# Designing an antibody Fv against serine-pyruvate aminotransferase

Target, serine-pyruvate aminotransferase from Bifidobacterium: MAVIRETDIIAGMDAYDTWCDAARKLIGTEPPTRIAPTLPRPTMALAVRYSLHMLETKAPGPGVEVRVAPWGAVKILDGPASDPHNLTPPDVIELDPDVWLRVASGVTTWSEEREAGHISAVGERDDLSAILPLG

Starting Fv, with each chain numbered sequentially (H: marks heavy-chain residues, L: light-chain residues, and target residues have no prefix): VH: EVKLLESGPGLVQPSQTLSLTCTVSGFSLTKYIVSWVRQPPGKGLEWIAAIYQGGKKYYNSALKSRLSINRDTSKSQVFLKMNSLQTEDTAIYFCTRETYISPFDYWGPGTMVTVSS VL: DIQMTQSPPSLSASLGDKVTITCQASQDVYMELAWYQQKPGKAPRQLIRYIDELDLGTPSRFSGSGSGRDFSFSISNVASEDIASYYCLQSSYNYTFGAGTKLEIK

A model of the two together, with the target as the first chain:
Amino acid sequence: MAVIRETDIIAGMDAYDTWCDAARKLIGTEPPTRIAPTLPRPTMALAVRYSLHMLETKAPGPGVEVRVAPWGAVKILDGPASDPHNLTPPDVIELDPDVWLRVASGVTTWSEEREAGHISAVGERDDLSAILPLG
Amino acid sequence: EVKLLESGPGLVQPSQTLSLTCTVSGFSLTKYIVSWVRQPPGKGLEWIAAIYQGGKKYYNSALKSRLSINRDTSKSQVFLKMNSLQTEDTAIYFCTRETYISPFDYWGPGTMVTVSS
Amino acid sequence: DIQMTQSPPSLSASLGDKVTITCQASQDVYMELAWYQQKPGKAPRQLIRYIDELDLGTPSRFSGSGSGRDFSFSISNVASEDIASYYCLQSSYNYTFGAGTKLEIK
């Protein structure tokens, strides 16, 4: 299941750039971990889906599910997949759209968002700082 | 196990305020979205309001002036208020969840609200 | 506000038929289109999300297609348990359901 359809990739890239531009204009006016530009819902959805597509392309693998409700999830990184047959919880990272977009774009770092309590993670592979920002 | 359950007054009079509660279990309100959707008897589905995981609220534009959605995350409850009820507000009211992979994946059984003098 | 025009409002089919329901959005809704089944007296159930992706437990005789503004939902080999109302949903611009299609079996 693709997180973004091929026909939407250009719109996704444009939406991501729009979010990044809006967020960077807010730098210095708010605490970095609270930057959340107001954008239309379709723009937010496309930006999240496109940036998740960038993540799964950069770090492919079945190891960790990254969830950004309501617009998508991807699996990334090497290692054993989550195994529901053994009742072992999956390695899962959950974050809000603006939190994800901040770390993806480099507006904030992973550790800044974790210290702010914005990242929910279960499992061993709970730190994406080595593969962020994406651009 | 994900569950949503609506509760409300059943019968109300025109001009009164409707108060509905959705009690959820099996997920956190701080991670997922909850919406209210209504269905008048014999008619289609109409989205009313949503409260997002961060607390941001959205309303159907035709109803917005009469609506308020709130939540108590510690009690796993979402509340809907609708002012100035009219007979056309008679409907089954559902609460429903939105996840990272789909809108409205789990629904409550609905609660019937009849607006009648 | 976005308008969703769903057709037809009702359908009558024989067992084994293929039926098709359409939805047209007033604006591009990208991939944010889903299909729901509602059996009498029950809450709706999601069958399809993202235009064409079957939800877990949706039989393969259900399918979705389309892009942009124009979308189709089909049931091949219609069965008696398919008696229901069917709704499309766009979720790009808040949430708008189509008016619904009632399917009856002869």

All structures and effects on binding described here were computed predictions, not measurements.

1. L:S92F changed a CDR-L3 serine that only grazed R41 and P42 of the target. The mutant was predicted to bind better and became the best design so far. The phenylalanine packed against P42 and L46, probably covering a nonpolar patch that serine was too small to fill. Contacts also shifted elsewhere, including a new salt bridge between H:K56 and D98.

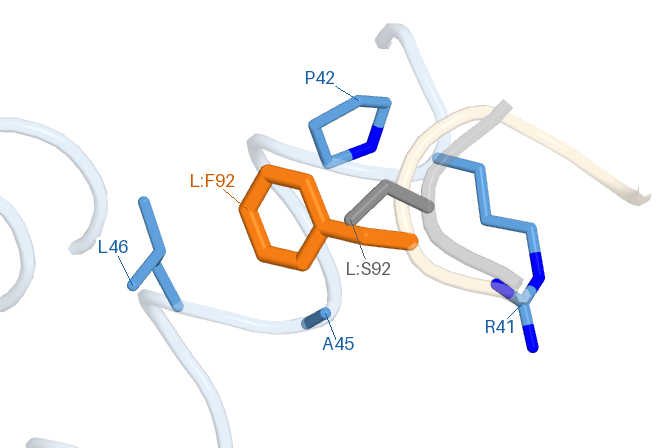
L:S92F beside R41, P42, A45 and L46, with the old side chain gray, the new one orange and target residues blue. The close-ups each come from a single predicted structure, whose polar contacts are dashed; a bond that most other predictions lack is treated as absent in the text.

2. L:M31F replaced a CDR-L1 methionine that lay against M1 and R5. Predicted recognition of the target deteriorated, and the methionine stayed. Phenylalanine kept the contact with R5 but lost M1, perhaps because a rigid ring adapted less well to the target's N-terminal loop.

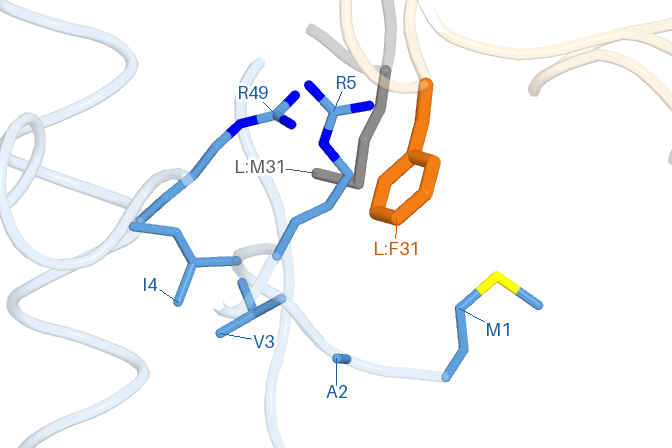
L:M31F with target residues M1 to R5 and R49.

3. L:F92Y added a hydroxyl to the ring resting on P42 and L46. The computed verdict was a large loss, so phenylalanine was kept. The mutant could not be placed on the target with confidence. The nonpolar patch may have offered the hydroxyl neither room nor a partner.

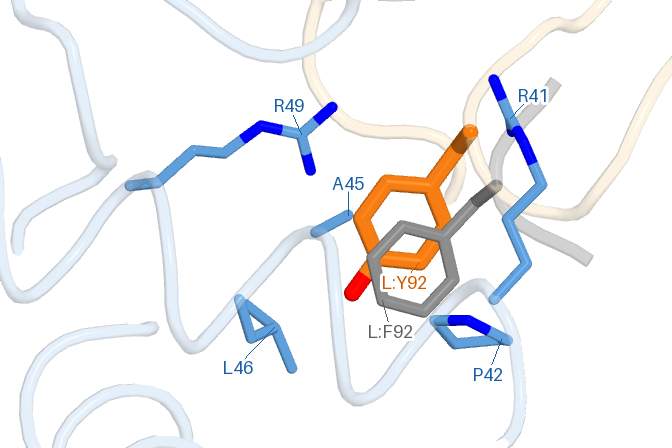
L:F92Y near P42, A45 and L46.

4. H:K56L altered a CDR-H2 lysine that formed a salt bridge with D98 and a hydrogen bond to the P37 backbone. This mutant was predicted to bind far worse and was dropped. No reliable pose emerged. Leucine could make neither polar interaction, which plausibly explained the loss in this design.

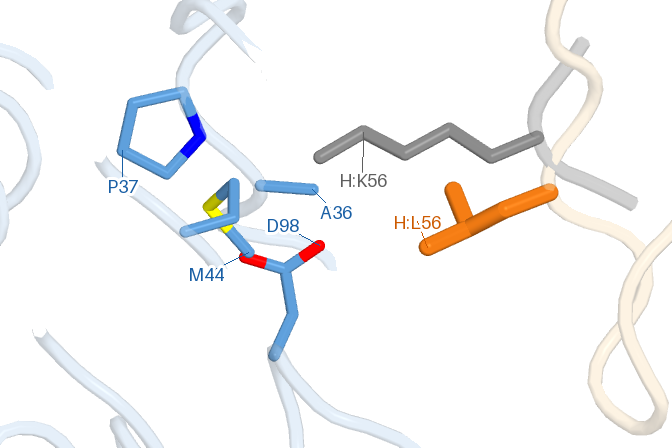
H:K56L near P37 and D98.

5. H:I33L+H:Y58W+H:T99M changed one residue in each heavy-chain CDR. H:I33 had packed against P70 and H:Y58 against R41, while H:T99 had brushed A69 and P70. With all three mutations, modelled recognition deteriorated sharply, and none was kept. The binding geometry became uncertain. Altered shape or added bulk may have crowded the interface, but no single mutation could be blamed.

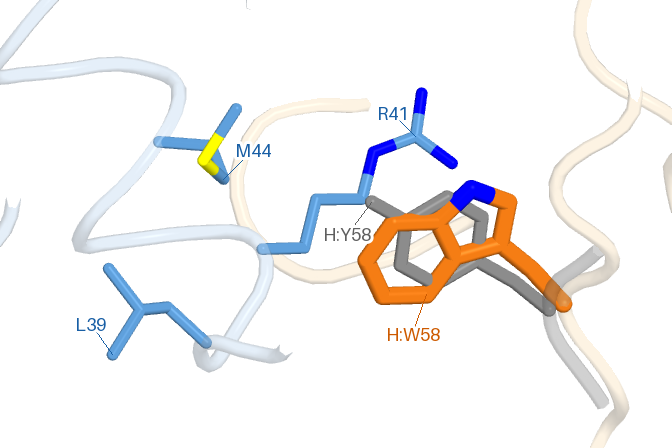
H:Y58W, one of the three mutations, near L39, R41 and M44.

6. H:Y52F+L:F92Y+L:Y93E altered three aromatic residues. H:Y52 in CDR-H2 had hydrogen-bonded to R41 and leaned on P70 and W71. In CDR-L3, L:F92 had covered P42 and L46, and L:Y93 had also met P42. The prediction was a large loss, and the set was discarded. No trustworthy pose was found. L:F92Y had been very damaging alone, so this result said little about the other two mutations.

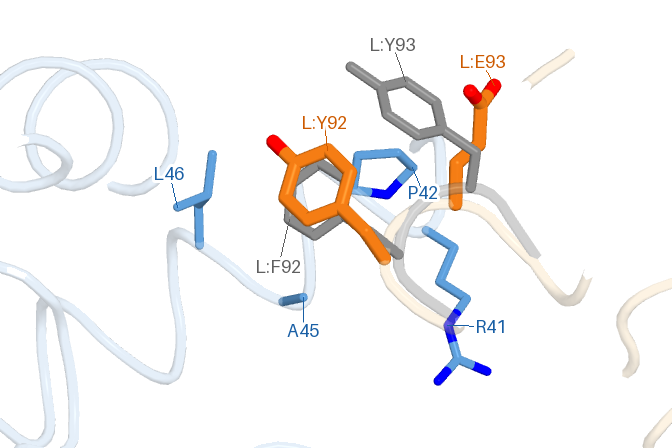
L:F92Y and L:Y93E near R41, P42, A45 and L46.

7. L:F92D put a small acid in place of the ring on P42 and L46. Predicted binding was far worse, and phenylalanine again stayed. The mutant had no dependable pose. Although the positive R41 was nearby, the results with serine, tyrosine and aspartate together suggested that this position needed a large, wholly nonpolar side chain.

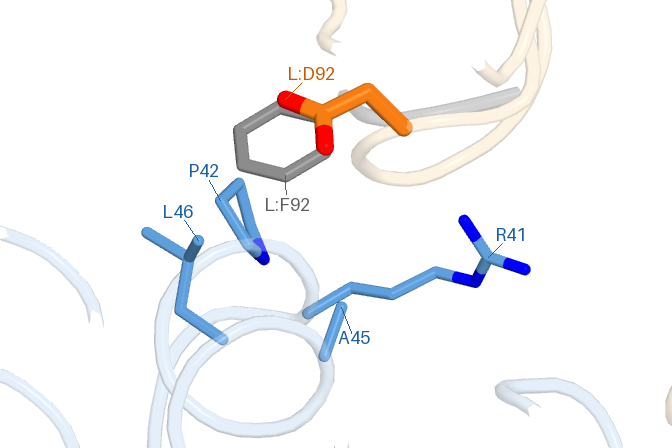
L:F92D laid onto the earlier design's pose, beside R41, P42, A45 and L46.

8. H:I101L+H:S102G+L:M31Q changed two CDR-H3 residues that had no steady target contact, along with the methionine on M1 and R5. Predicted recognition improved, and all three mutations entered the best design so far. L:Q31 packed against R5 and hydrogen-bonded to the backbone of A2 and R5. H:G102 just reached P70, and H:L101 still made no lasting contact. A close approach between the like charges of L:D28 and D8 also disappeared. The new hydrogen bonds, reduced repulsion or a change in CDR-H3 flexibility might each have helped.

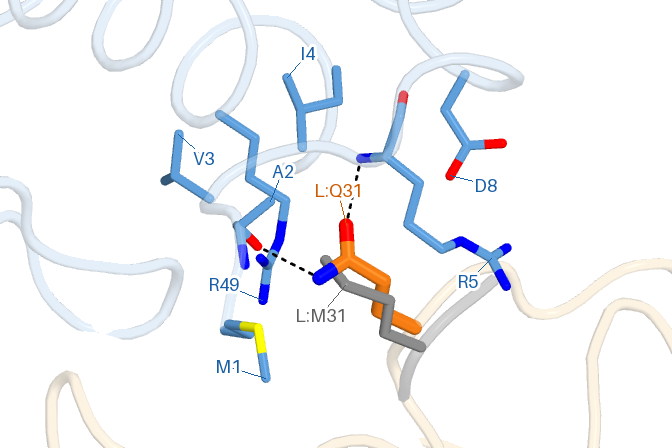
L:M31Q with target residues M1 to R5, D8 and R49.

9. H:Y52D removed the CDR-H2 ring that touched P70 and W71 and hydrogen-bonded to R41. The computed verdict was a gain, and the mutation was carried forward. The aspartate itself made no steady target contact. Elsewhere, H:Y32 gained packing against A69 and a hydrogen bond to E94, and L:E32 met W71, while the H:K56 salt bridge to D98 and the H:Y58 contact with R41 were lost. Removing the ring may have let the Fv settle into a better overall fit.

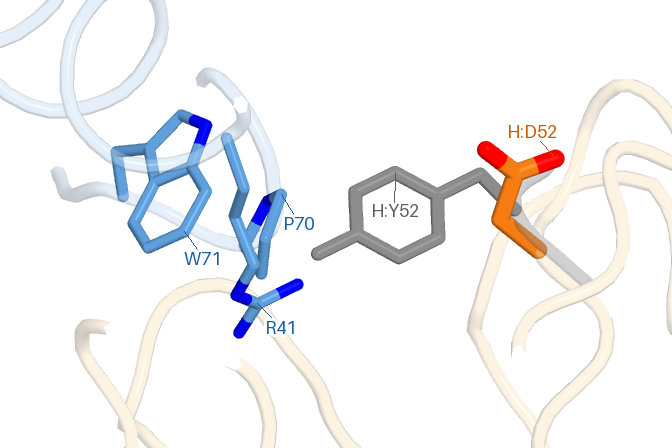
H:Y52D near R41, P70 and W71.

10. L:Y93I replaced the CDR-L3 tyrosine lying against P42. The mutant was predicted to bind far worse and was set aside. Its position on the target was unresolved. Aromatic rings often stack well against proline, and branched isoleucine probably could not supply that flat surface.

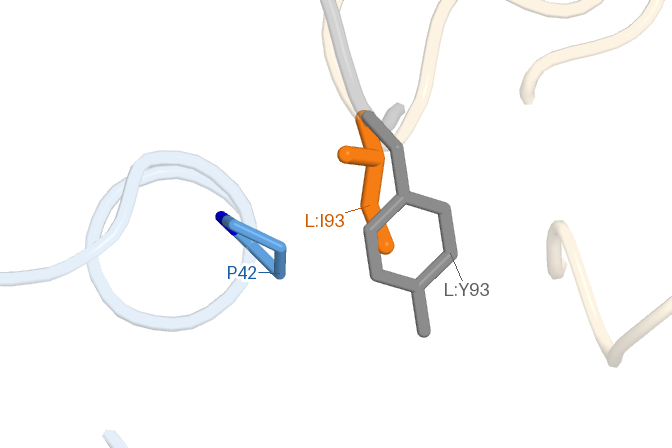
L:Y93I next to P42.

11. H:Y100I changed the CDR-H3 tyrosine that hydrogen-bonded to R67 and packed against R67, A69 and A73. Modelled recognition deteriorated greatly, so tyrosine remained. No convincing pose was obtained. Isoleucine lacked both the broad ring and the hydroxyl, and either could have mattered on this strand surface.

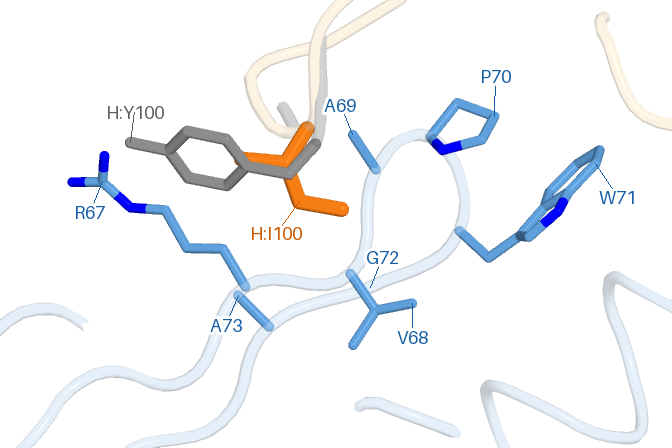
H:Y100I beside the target segment from R67 to A73.

12. L:Y30W enlarged a CDR-L1 ring that sat against the helical residues D8, A11 and L46. The prediction was a large loss, and the mutation was rejected. The complex could not be modelled with confidence. Tryptophan may have been too wide for the space that tyrosine occupied.

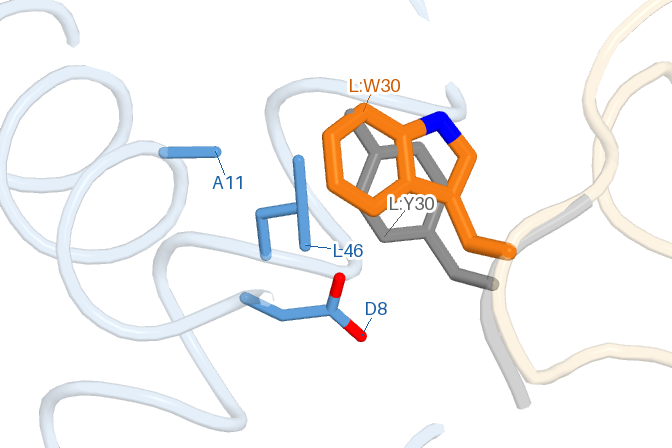
L:Y30W near D8, A11 and L46.

13. L:Y50L replaced a CDR-L2 tyrosine that packed against R49. This mutant was predicted to bind better and became the best design so far. The leucine made only glancing contact with M1, R5 and R49. These contacts did not explain the gain, though a smaller side chain may have eased crowding.

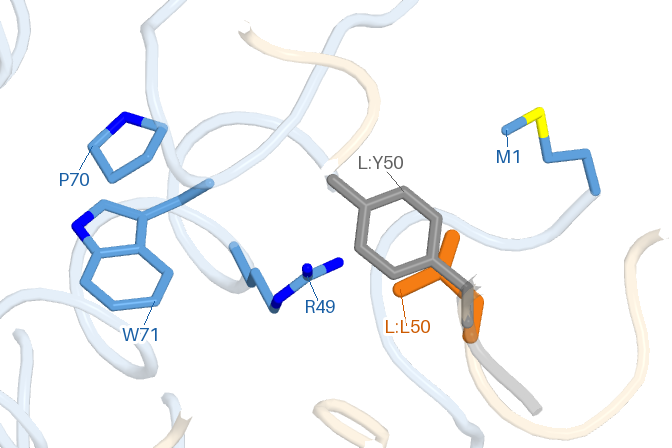
L:Y50L near M1, R49, P70 and W71.

14. L:Q31M restored the starting methionine where glutamine had packed against I4 and R5 and hydrogen-bonded to the backbone of A2 and R5. Predicted recognition was about the same, and glutamine was retained. Methionine lay along M1, V3, I4 and R5, apparently trading hydrogen bonds for wider packing. This cautioned against crediting the gain in mutant 8 to glutamine alone.

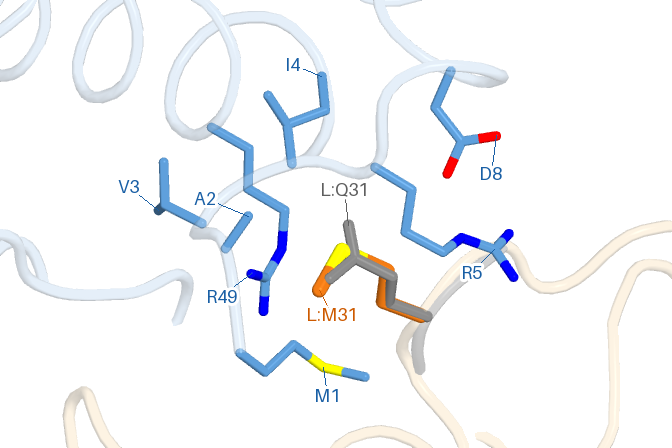
L:Q31M with target residues M1 to R5, D8 and R49.

15. L:Y30I shortened the side chain touching D8, A11 and L46. The computed verdict was a loss, and tyrosine stayed. Isoleucine reached only D8, and neighbouring L:Q31 lost its contact with I4. With tryptophan also unfavorable, the site appeared to need tyrosine's reach without extra width.

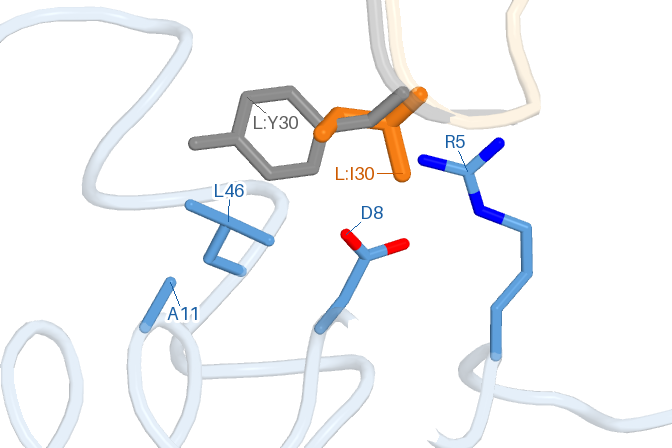
L:Y30I near R5, D8, A11 and L46.

16. H:Y100R put a positive charge in place of the tyrosine that engaged R67, A69 and A73. Predicted binding was far worse, and the mutation was not kept. The Fv adopted a different pose, with the arginine touching T38, forming a salt bridge with D98 and hydrogen-bonding through its backbone to R41. As with isoleucine, losing the tyrosine probably removed an anchor, and repulsion from R67 may have contributed.

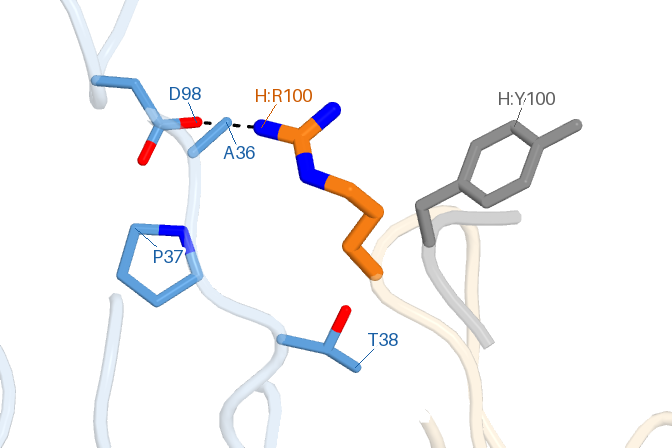
H:Y100R near A36, P37, T38 and D98, with the old binder laid onto the new pose.

The best design overall was mutant 13, which carried H:Y52D+H:I101L+H:S102G+L:M31Q+L:Y50L+L:S92F. It had a confidently modelled interface and was predicted to bind far better than the starting Fv.

Final sequence: VH: EVKLLESGPGLVQPSQTLSLTCTVSGFSLTKYIVSWVRQPPGKGLEWIAAIDQGGKKYYNSALKSRLSINRDTSKSQVFLKMNSLQTEDTAIYFCTRETYLGPFDYWGPGTMVTVSS VL: DIQMTQSPPSLSASLGDKVTITCQASQDVYQELAWYQQKPGKAPRQLIRLIDELDLGTPSRFSGSGSGRDFSFSISNVASEDIASYYCLQSFYNYTFGAGTKLEIK

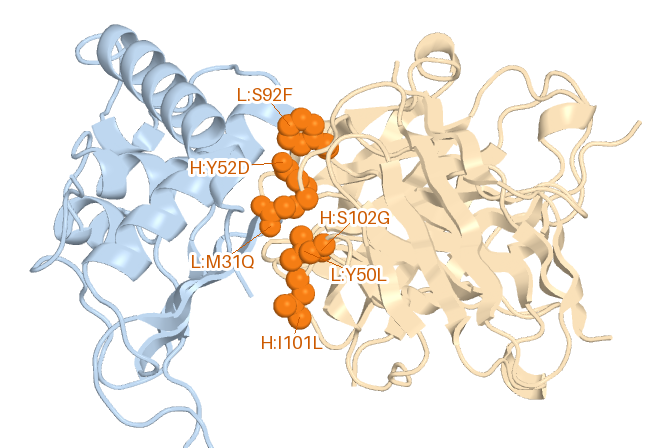
The whole final complex, with the target pale blue, the binder pale orange and side chains that differ from the start shown as orange spheres.

Against this target, the predictions favored aromatic side chains of particular shapes at four positions: L:F92 on P42, A45 and L46, L:Y93 on P42, L:Y30 against D8, A11 and L46, and H:Y100 on R67, A69 and A73. Around them, acidic residues paired with target arginines, H:E98 with R41, L:E32 with R49 and L:D52 with R5, while H:K31 paired with E94. Those salt bridges were present in the final model but were never tested by mutation.

The predictions also favored a flexible glutamine or methionine at L:31, and smaller replacements for tyrosine at H:52 (aspartate) and L:50 (leucine). They argued against a hydroxyl or an acid at L:92, phenylalanine at L:31, tryptophan at L:30, arginine at H:100, and isoleucine in place of any of the three anchoring tyrosines. Leucine at H:56 was also disfavored, although it was tried only while the lysine still paired with D98.